Researcher: The target is a restriction system protein from Bradyrhizobium, or possibly one domain of it, and the binder is a 93-residue minibinder.

Target sequence: MKLKEELPWSDPEKAARRLIKYAQEFKPTQDGRIYVEVLNRPFIDQDKATPAQYTAGMKCAKDRGWLEPMHESGTFTRITEAGRQVEPFKDEGAS

Starting binder: GKYYDVRIRVKTSYYEDGERIKIVHKTMNGDKVIKTQSKVFTIKKGKPSVTLSARFKKPKLKKDPNNNYYYVILLKPEDDDIPFGVARFPIKQ

Co-folded model of the target and the binder:
């Protein structure tokens, strides 16, 4: 048994790549809109991240140009072409 | 009535003691923001959860077939462009 796996989400870049994984997998039905719950629900509920780790990851993704700034409503973003090219943080995708 | 009442239960394990959370209420019509109101709370740890309560005044809405609704948004005040929670509610009558 290997006891090396700490949750990596305190690293904003790893959090951003995890959020990008969800953004890349999502099939939007309305002009590319990715609503907050599409990203935060799996990241917080399934990946056991905190809201602060979500915010830091989203800030990193925005600063890197992988996601657009949030719509003025605060409720959705869109993945950019650069974001579609990112190597996501996968469960089995370790190098 | 005259107000939207918002009650949100948050897990204190998600936050540091003294961390601030902002609840934002946005009244919407389609994609248009009609009114934004907000309240800031300070999290005090000591219980597994706390309830955040706010009351927001209802804005004037036109009586037409447009889709009126509101969002309740959670964010950190210092990162107010990156919500970490969003819920959508219909506006009745």
């Amino acid at each position: 048994m290997k006891l090396k796996e700490e949750l990596p989400w305190s690293d904003p870049e790893k959090a951003a790549r995890r959020l990008i994984k969800y953004a890349q997998e999502f099939k939007p039905t309305q002009d590319g809109r990715i609503y907050v719950e599409v990203l935060n629900r799996p990241f917080i509920d399934q990946d056991k991240a905190t809201p602060a780790q979500y915010t830091a990851g989203m800030k990193c993704a925005k600063d890197r140009g992988w996601l657009e700034p949030m719509h003025e409503s605060g409720t959705f973003t869109r993945i950019t072409e650069a974001g579609r090219q990112v190597e996501p943080f996968k469960d089995e995708g370790a190098s | 009535g005259k107000y939207y009442d918002v009650r949100i239960r948050v897990k204190t394990s998600y936050y540091e003691d003294g961390e601030r959370i902002k609840i934002v209420h946005k009244t919407m019509n389609g994609d248009k923001v009609i009114k934004t109101q907000s309240k800031v709370f300070t999290i005090k740890k000591g219980k597994p959860s706390v309830t955040l309560s706010a009351r927001f005044k209802k804005p004037k809405l036109k009586k037409d077939p447009n889709n009126n609704y509101y969002y309740v948004i959670l964010l950190k005040p210092e990162d107010d462009d990156i919500p970490f929670g969003v819920a959508r509610f219909p506006i009745k009558q």

What does the site look like?

Modeller: The target offers a helical surface, including Pro51, Tyr54, Thr55, Met58 and Lys59, and a loop stretch from Met70 to Phe76. Its Val36, Glu37 and Asn40 also line the site. All the complexes and binding outcomes here are computed predictions, not measurements.

Researcher: Does P83D make this a weaker binder?

Modeller: Yes, it is predicted to be weaker. Binder Pro83, in a loop, rests against target Met70 and Gly74. Aspartate only grazes target Pro51, Tyr54 and Thr55, and the binder shifts position. Proline's compact, rigid ring may hold the loop in shape.

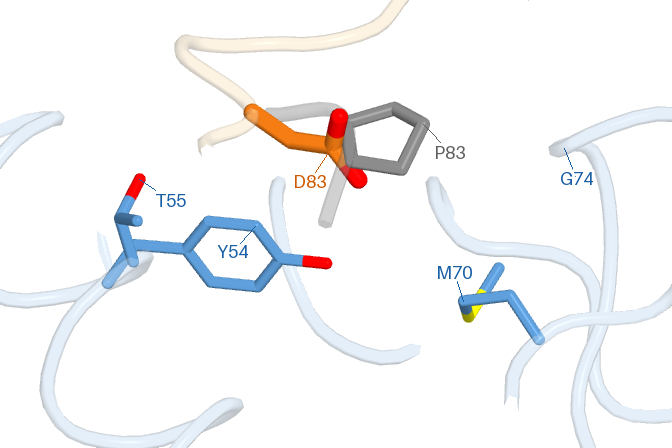
P83D, with the old side chain in gray, the new in orange, and target Tyr54, Thr55, Met70 and Gly74 in blue. Only one of the repeated predictions is pictured each time, with dashes for its possible hydrogen bonds; the description keeps to bonds found in a majority of the models.

Researcher: If I introduce Y15H into the starting binder, does binding go down?

Modeller: Yes, predicted binding drops, so the parent, our best design so far, stays. Either ring at this loop position touches target Pro51, leaving the loss unexplained by contacts. The smaller, more polar histidine may cover proline less well.

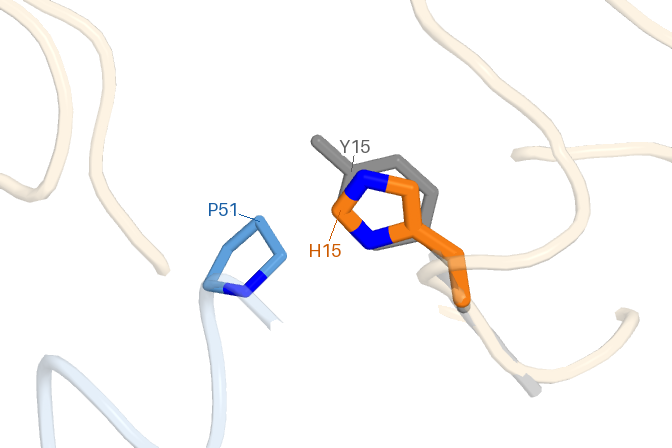
Y15H beside target Pro51.

Researcher: How does predicted affinity change with K26S?

Modeller: It rises sharply, and this mutant becomes the parent. Binder Lys26, on strand 2, hydrogen-bonds to the backbone of target Glu72 and Ser73, whereas serine makes no lasting contact. Elsewhere, binder Val72, Leu74 and Pro77 now meet target Thr75, Gly74 and Thr55 respectively, while some contacts go, including binder Asp81's salt bridge to target Lys62. Removing the long lysine may let strand 5 settle against the target.

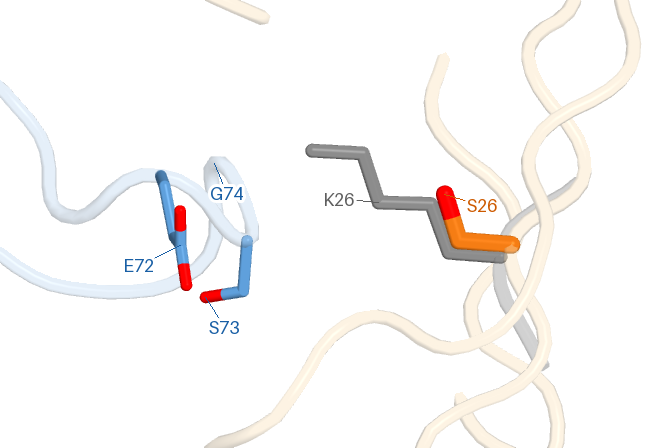
K26S with target Glu72, Ser73 and Gly74.

Researcher: Would Y15W hurt the new parent's grip?

Modeller: No, predicted binding holds about steady, and the parent stays. Tryptophan lies against target Pro51 as tyrosine does, and its larger ring finds no new partner.

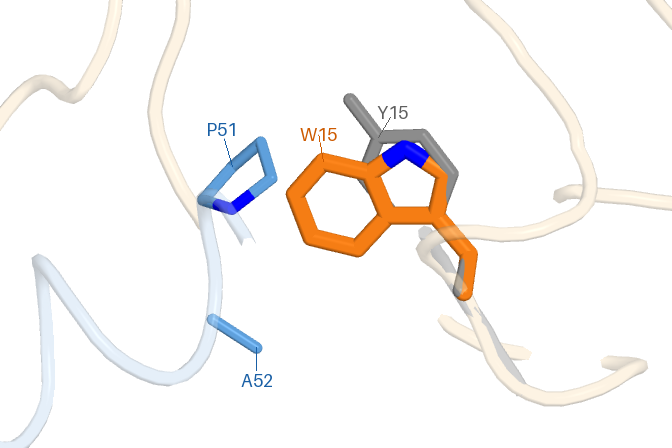
Y15W near target Pro51 and Ala52.

Researcher: Does V86F compromise recognition of the target?

Modeller: Yes, severely, according to the prediction. Binder Val86, on strand 6, touches target Val36. Phenylalanine also reaches target Glu37 and Thr75, but its bulk may keep the strand from seating properly. Extra contacts need not mean a better fit.

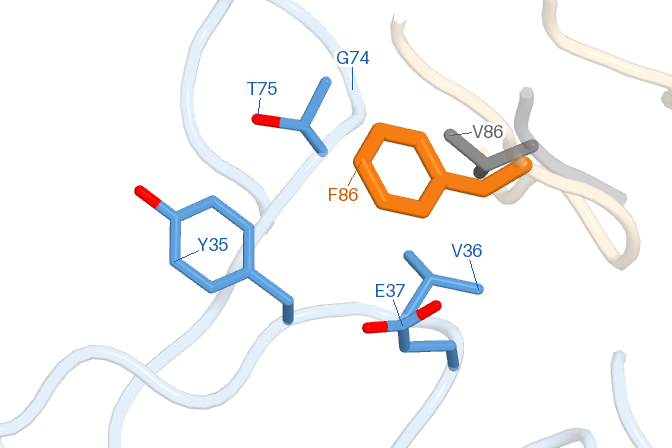
V86F among target Val36, Glu37 and Thr75.

Researcher: Does I82R weaken the binder?

Modeller: Yes, it is predicted to be far weaker. Binder Ile82, in a loop, nestles against target Met58 and Lys59. The mutant cannot be placed reliably, so its contacts are unknown. Plausibly, a positive charge suits neither the nonpolar methionine nor the like-charged lysine.

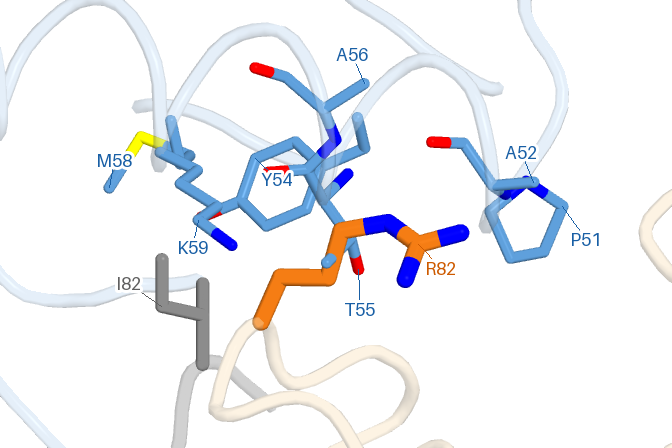
I82R laid onto the parent's pose, with target Thr55, Met58 and Lys59.

Researcher: If I introduce P83I and R88W together, does binding go down?

Modeller: Yes, predicted binding drops steeply, with no dependable arrangement of the complex. In the parent, Pro83 meets target Met70 and Gly74, and Arg88 on strand 6 forms a salt bridge with target Glu37. Tryptophan cannot supply that charge, but either mutation could be responsible.

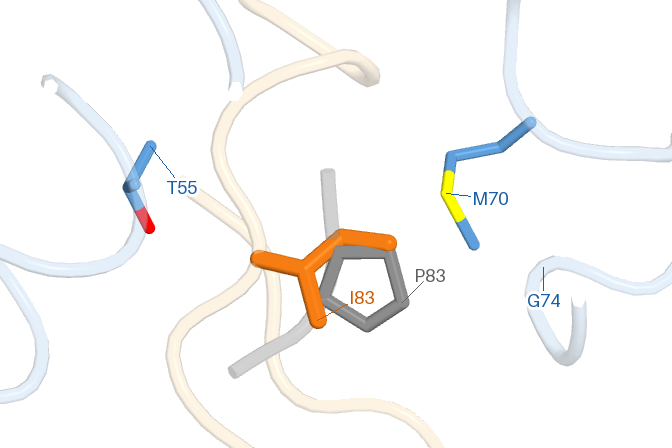
P83I laid onto the parent's pose, with target Thr55, Met70 and Gly74.

Researcher: Describe the change in predicted affinity from Y4F.

Modeller: It stays about level, so the parent is unchanged. Binder position 4, on strand 1, makes no persistent target contact with or without its hydroxyl.

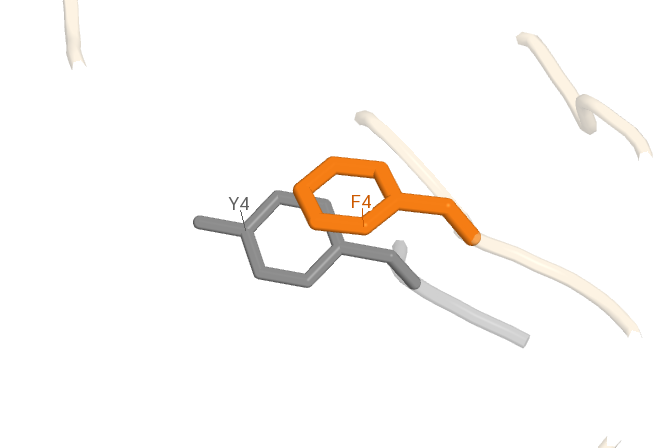
Y4F, with no target residue close enough to draw.

Researcher: Would D80E hurt the binder's grip?

Modeller: No, it is predicted to improve it, and this mutant becomes the parent. Binder Asp80, in a loop, touches target Thr55. Glutamate keeps that contact and also reaches target Lys59. Its extra methylene probably brings the negative charge closer to the lysine.

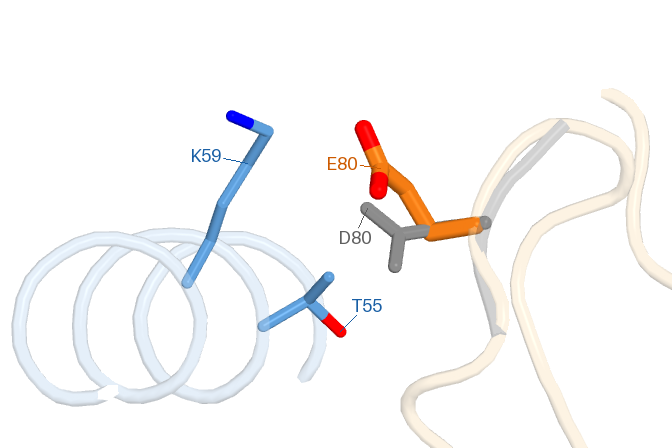
D80E with target Thr55 and Lys59.

Researcher: Does V72H with F84N compromise recognition?

Modeller: Yes, modelled recognition suffers greatly. Binder position 72, on strand 5, still touches target Thr75. On strand 6, Asn84 retains Phe84's backbone hydrogen bond to target Asn40 and its contacts with target Pro51 and Tyr54. Polar replacements may pack less well against the same partners, though neither mutation is isolated. Binder Glu80 also loses target Lys59.

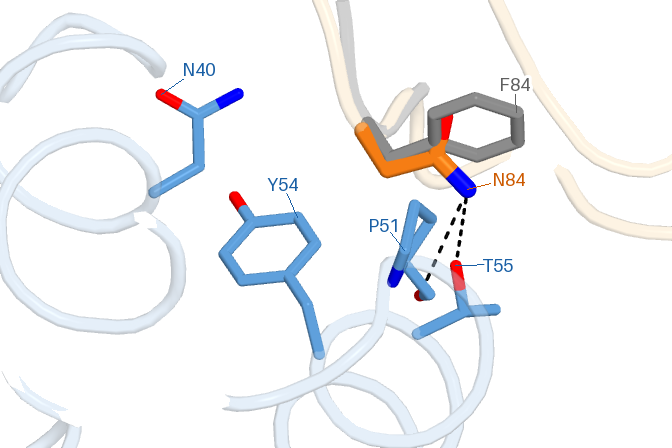
F84N with target Asn40, Pro51, Tyr54 and Thr55.

Researcher: Does P83Y make a weaker binder?

Modeller: Yes, much weaker in the prediction. Tyrosine keeps the proline's contact with target Gly74 but loses target Met70. As with aspartate, the binder's loop may miss proline's shape and stiffness.

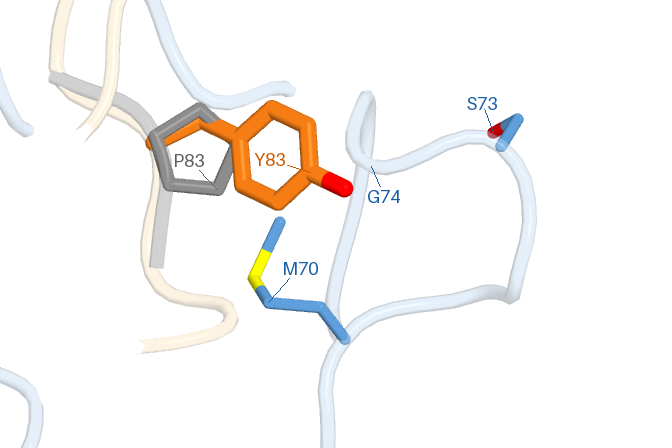
P83Y beside target Met70, Ser73 and Gly74.

Researcher: If I introduce Y14Q and P77F, does binding go down?

Modeller: No, predicted binding goes up, and both mutations enter the parent. Binder loop position 14 touches target Pro51 either way. On strand 5, Pro77 meets only target Thr55, while Phe77 also covers target Pro51 and Ala52. Elsewhere, binder Glu80 forms a salt bridge with target Lys59, and binder Ile82 trades target Thr55 for Met70. Covering that nonpolar patch or freeing the strand of proline could help, but this pair cannot assign the credit.

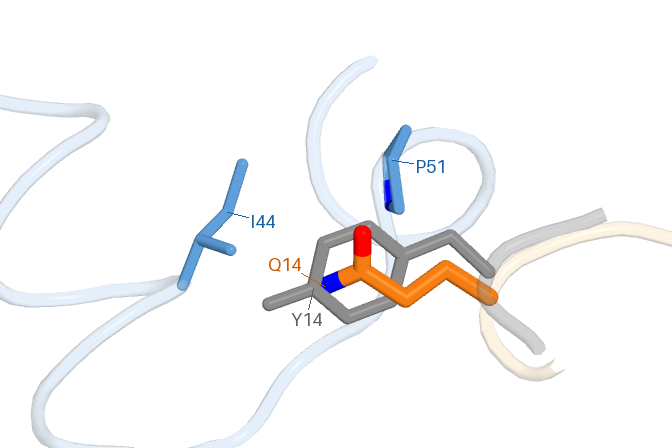
Y14Q near target Ile44 and Pro51.

Researcher: What happens to predicted affinity with F77A plus P83V?

Modeller: It falls a long way. Binder Ala77 gives up phenylalanine's hold on target Pro51, Ala52 and Thr55. Binder Val83 keeps target Gly74, adding target Val36 and a backbone hydrogen bond to target Tyr54, while binder Phe84 loses target Pro51. Other replacements of Pro83 fare poorly alone, so alanine is not necessarily the cause.

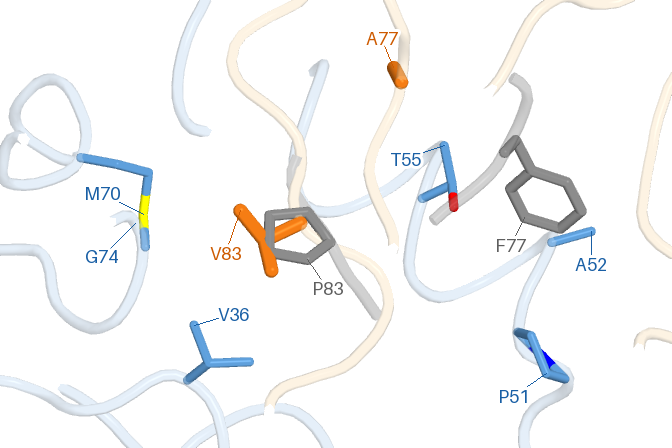
P83V and F77A with target Val36, Pro51, Ala52, Thr55 and Gly74.

Researcher: Would Y15F with F77Q hurt the grip?

Modeller: No, binding is expected to stay about the same, and the parent remains. Binder Phe15 touches target Pro51 without tyrosine's hydroxyl. Binder Gln77 loses target Pro51 and Ala52 but stays against target Thr55 and hydrogen-bonds to it, which may compensate.

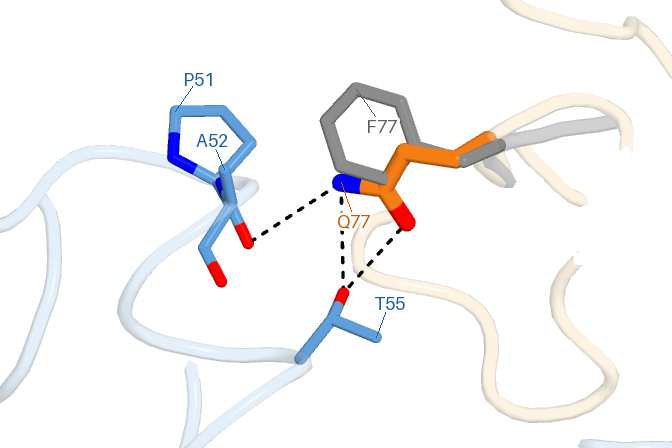
F77Q with target Pro51, Ala52 and Thr55.

Researcher: Does Q14Y with S53A compromise recognition?

Modeller: No, predicted recognition is essentially unaffected, and neither mutation is kept. The restored binder Tyr14 touches target Thr50 as well as Pro51, while binder position 53, on strand 4, has no stable target contact either way. This suggests that position 77 matters more than 14 in the earlier gain.

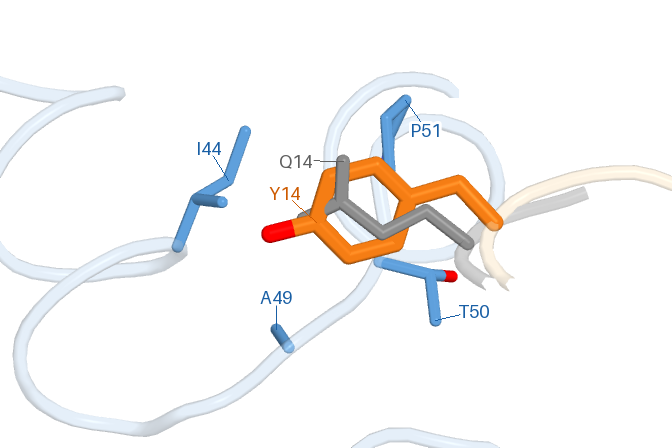
Q14Y near target Ile44, Thr50 and Pro51.

Researcher: Does F77Y make this a weaker binder?

Modeller: No, modelled binding is about unchanged, so the parent keeps Phe77. Tyrosine still covers target Pro51 and Ala52, exchanging contact with target Thr55 for a hydrogen bond to the Ala52 backbone, apparently an even trade.

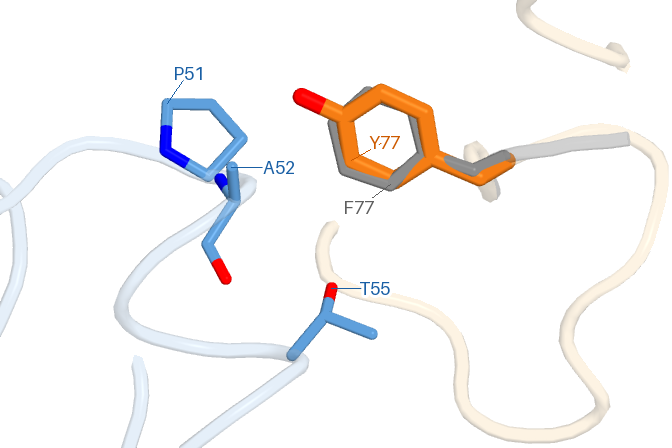
F77Y with target Pro51, Ala52 and Thr55.

Researcher: Which design is best overall?

Modeller: The one carrying Y14Q, K26S, P77F and D80E. It is predicted to bind far better than the start, and its interface is modelled with confidence.

Its sequence: GKYYDVRIRVKTSQYEDGERIKIVHSTMNGDKVIKTQSKVFTIKKGKPSVTLSARFKKPKLKKDPNNNYYYVILLKFEDEDIPFGVARFPIKQ

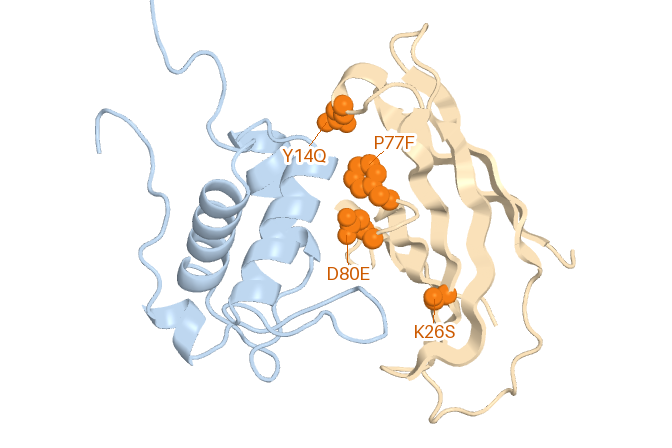
The final complex, with the target pale blue, the binder pale orange and side chains that differ from the start as orange spheres.

Researcher: So what does this target want from a binder?

Modeller: The predictions favor a closely fitted nonpolar core: binder Ile82 against target Met58, Lys59 and Met70, binder Pro83 against target Gly74, and a compact binder Val86 against target Val36. Paired mutations give less direct support for keeping binder Val72, Phe84 and Arg88, the last opposite target Glu37.

Around that core, they favor a small serine at binder position 26 and glutamate at 80, long enough to reach target Lys59. Binder position 15 accepts tyrosine, tryptophan or apparently phenylalanine over target Pro51. Binder position 77 accepts phenylalanine, tyrosine or apparently glutamine, and 14 seems to take either tyrosine or glutamine.

They argue against replacing the binder's Pro83, putting arginine at 82 or histidine at 15, adding a bulky ring at 86, keeping the long lysine at 26, or making 72 and 84 polar together.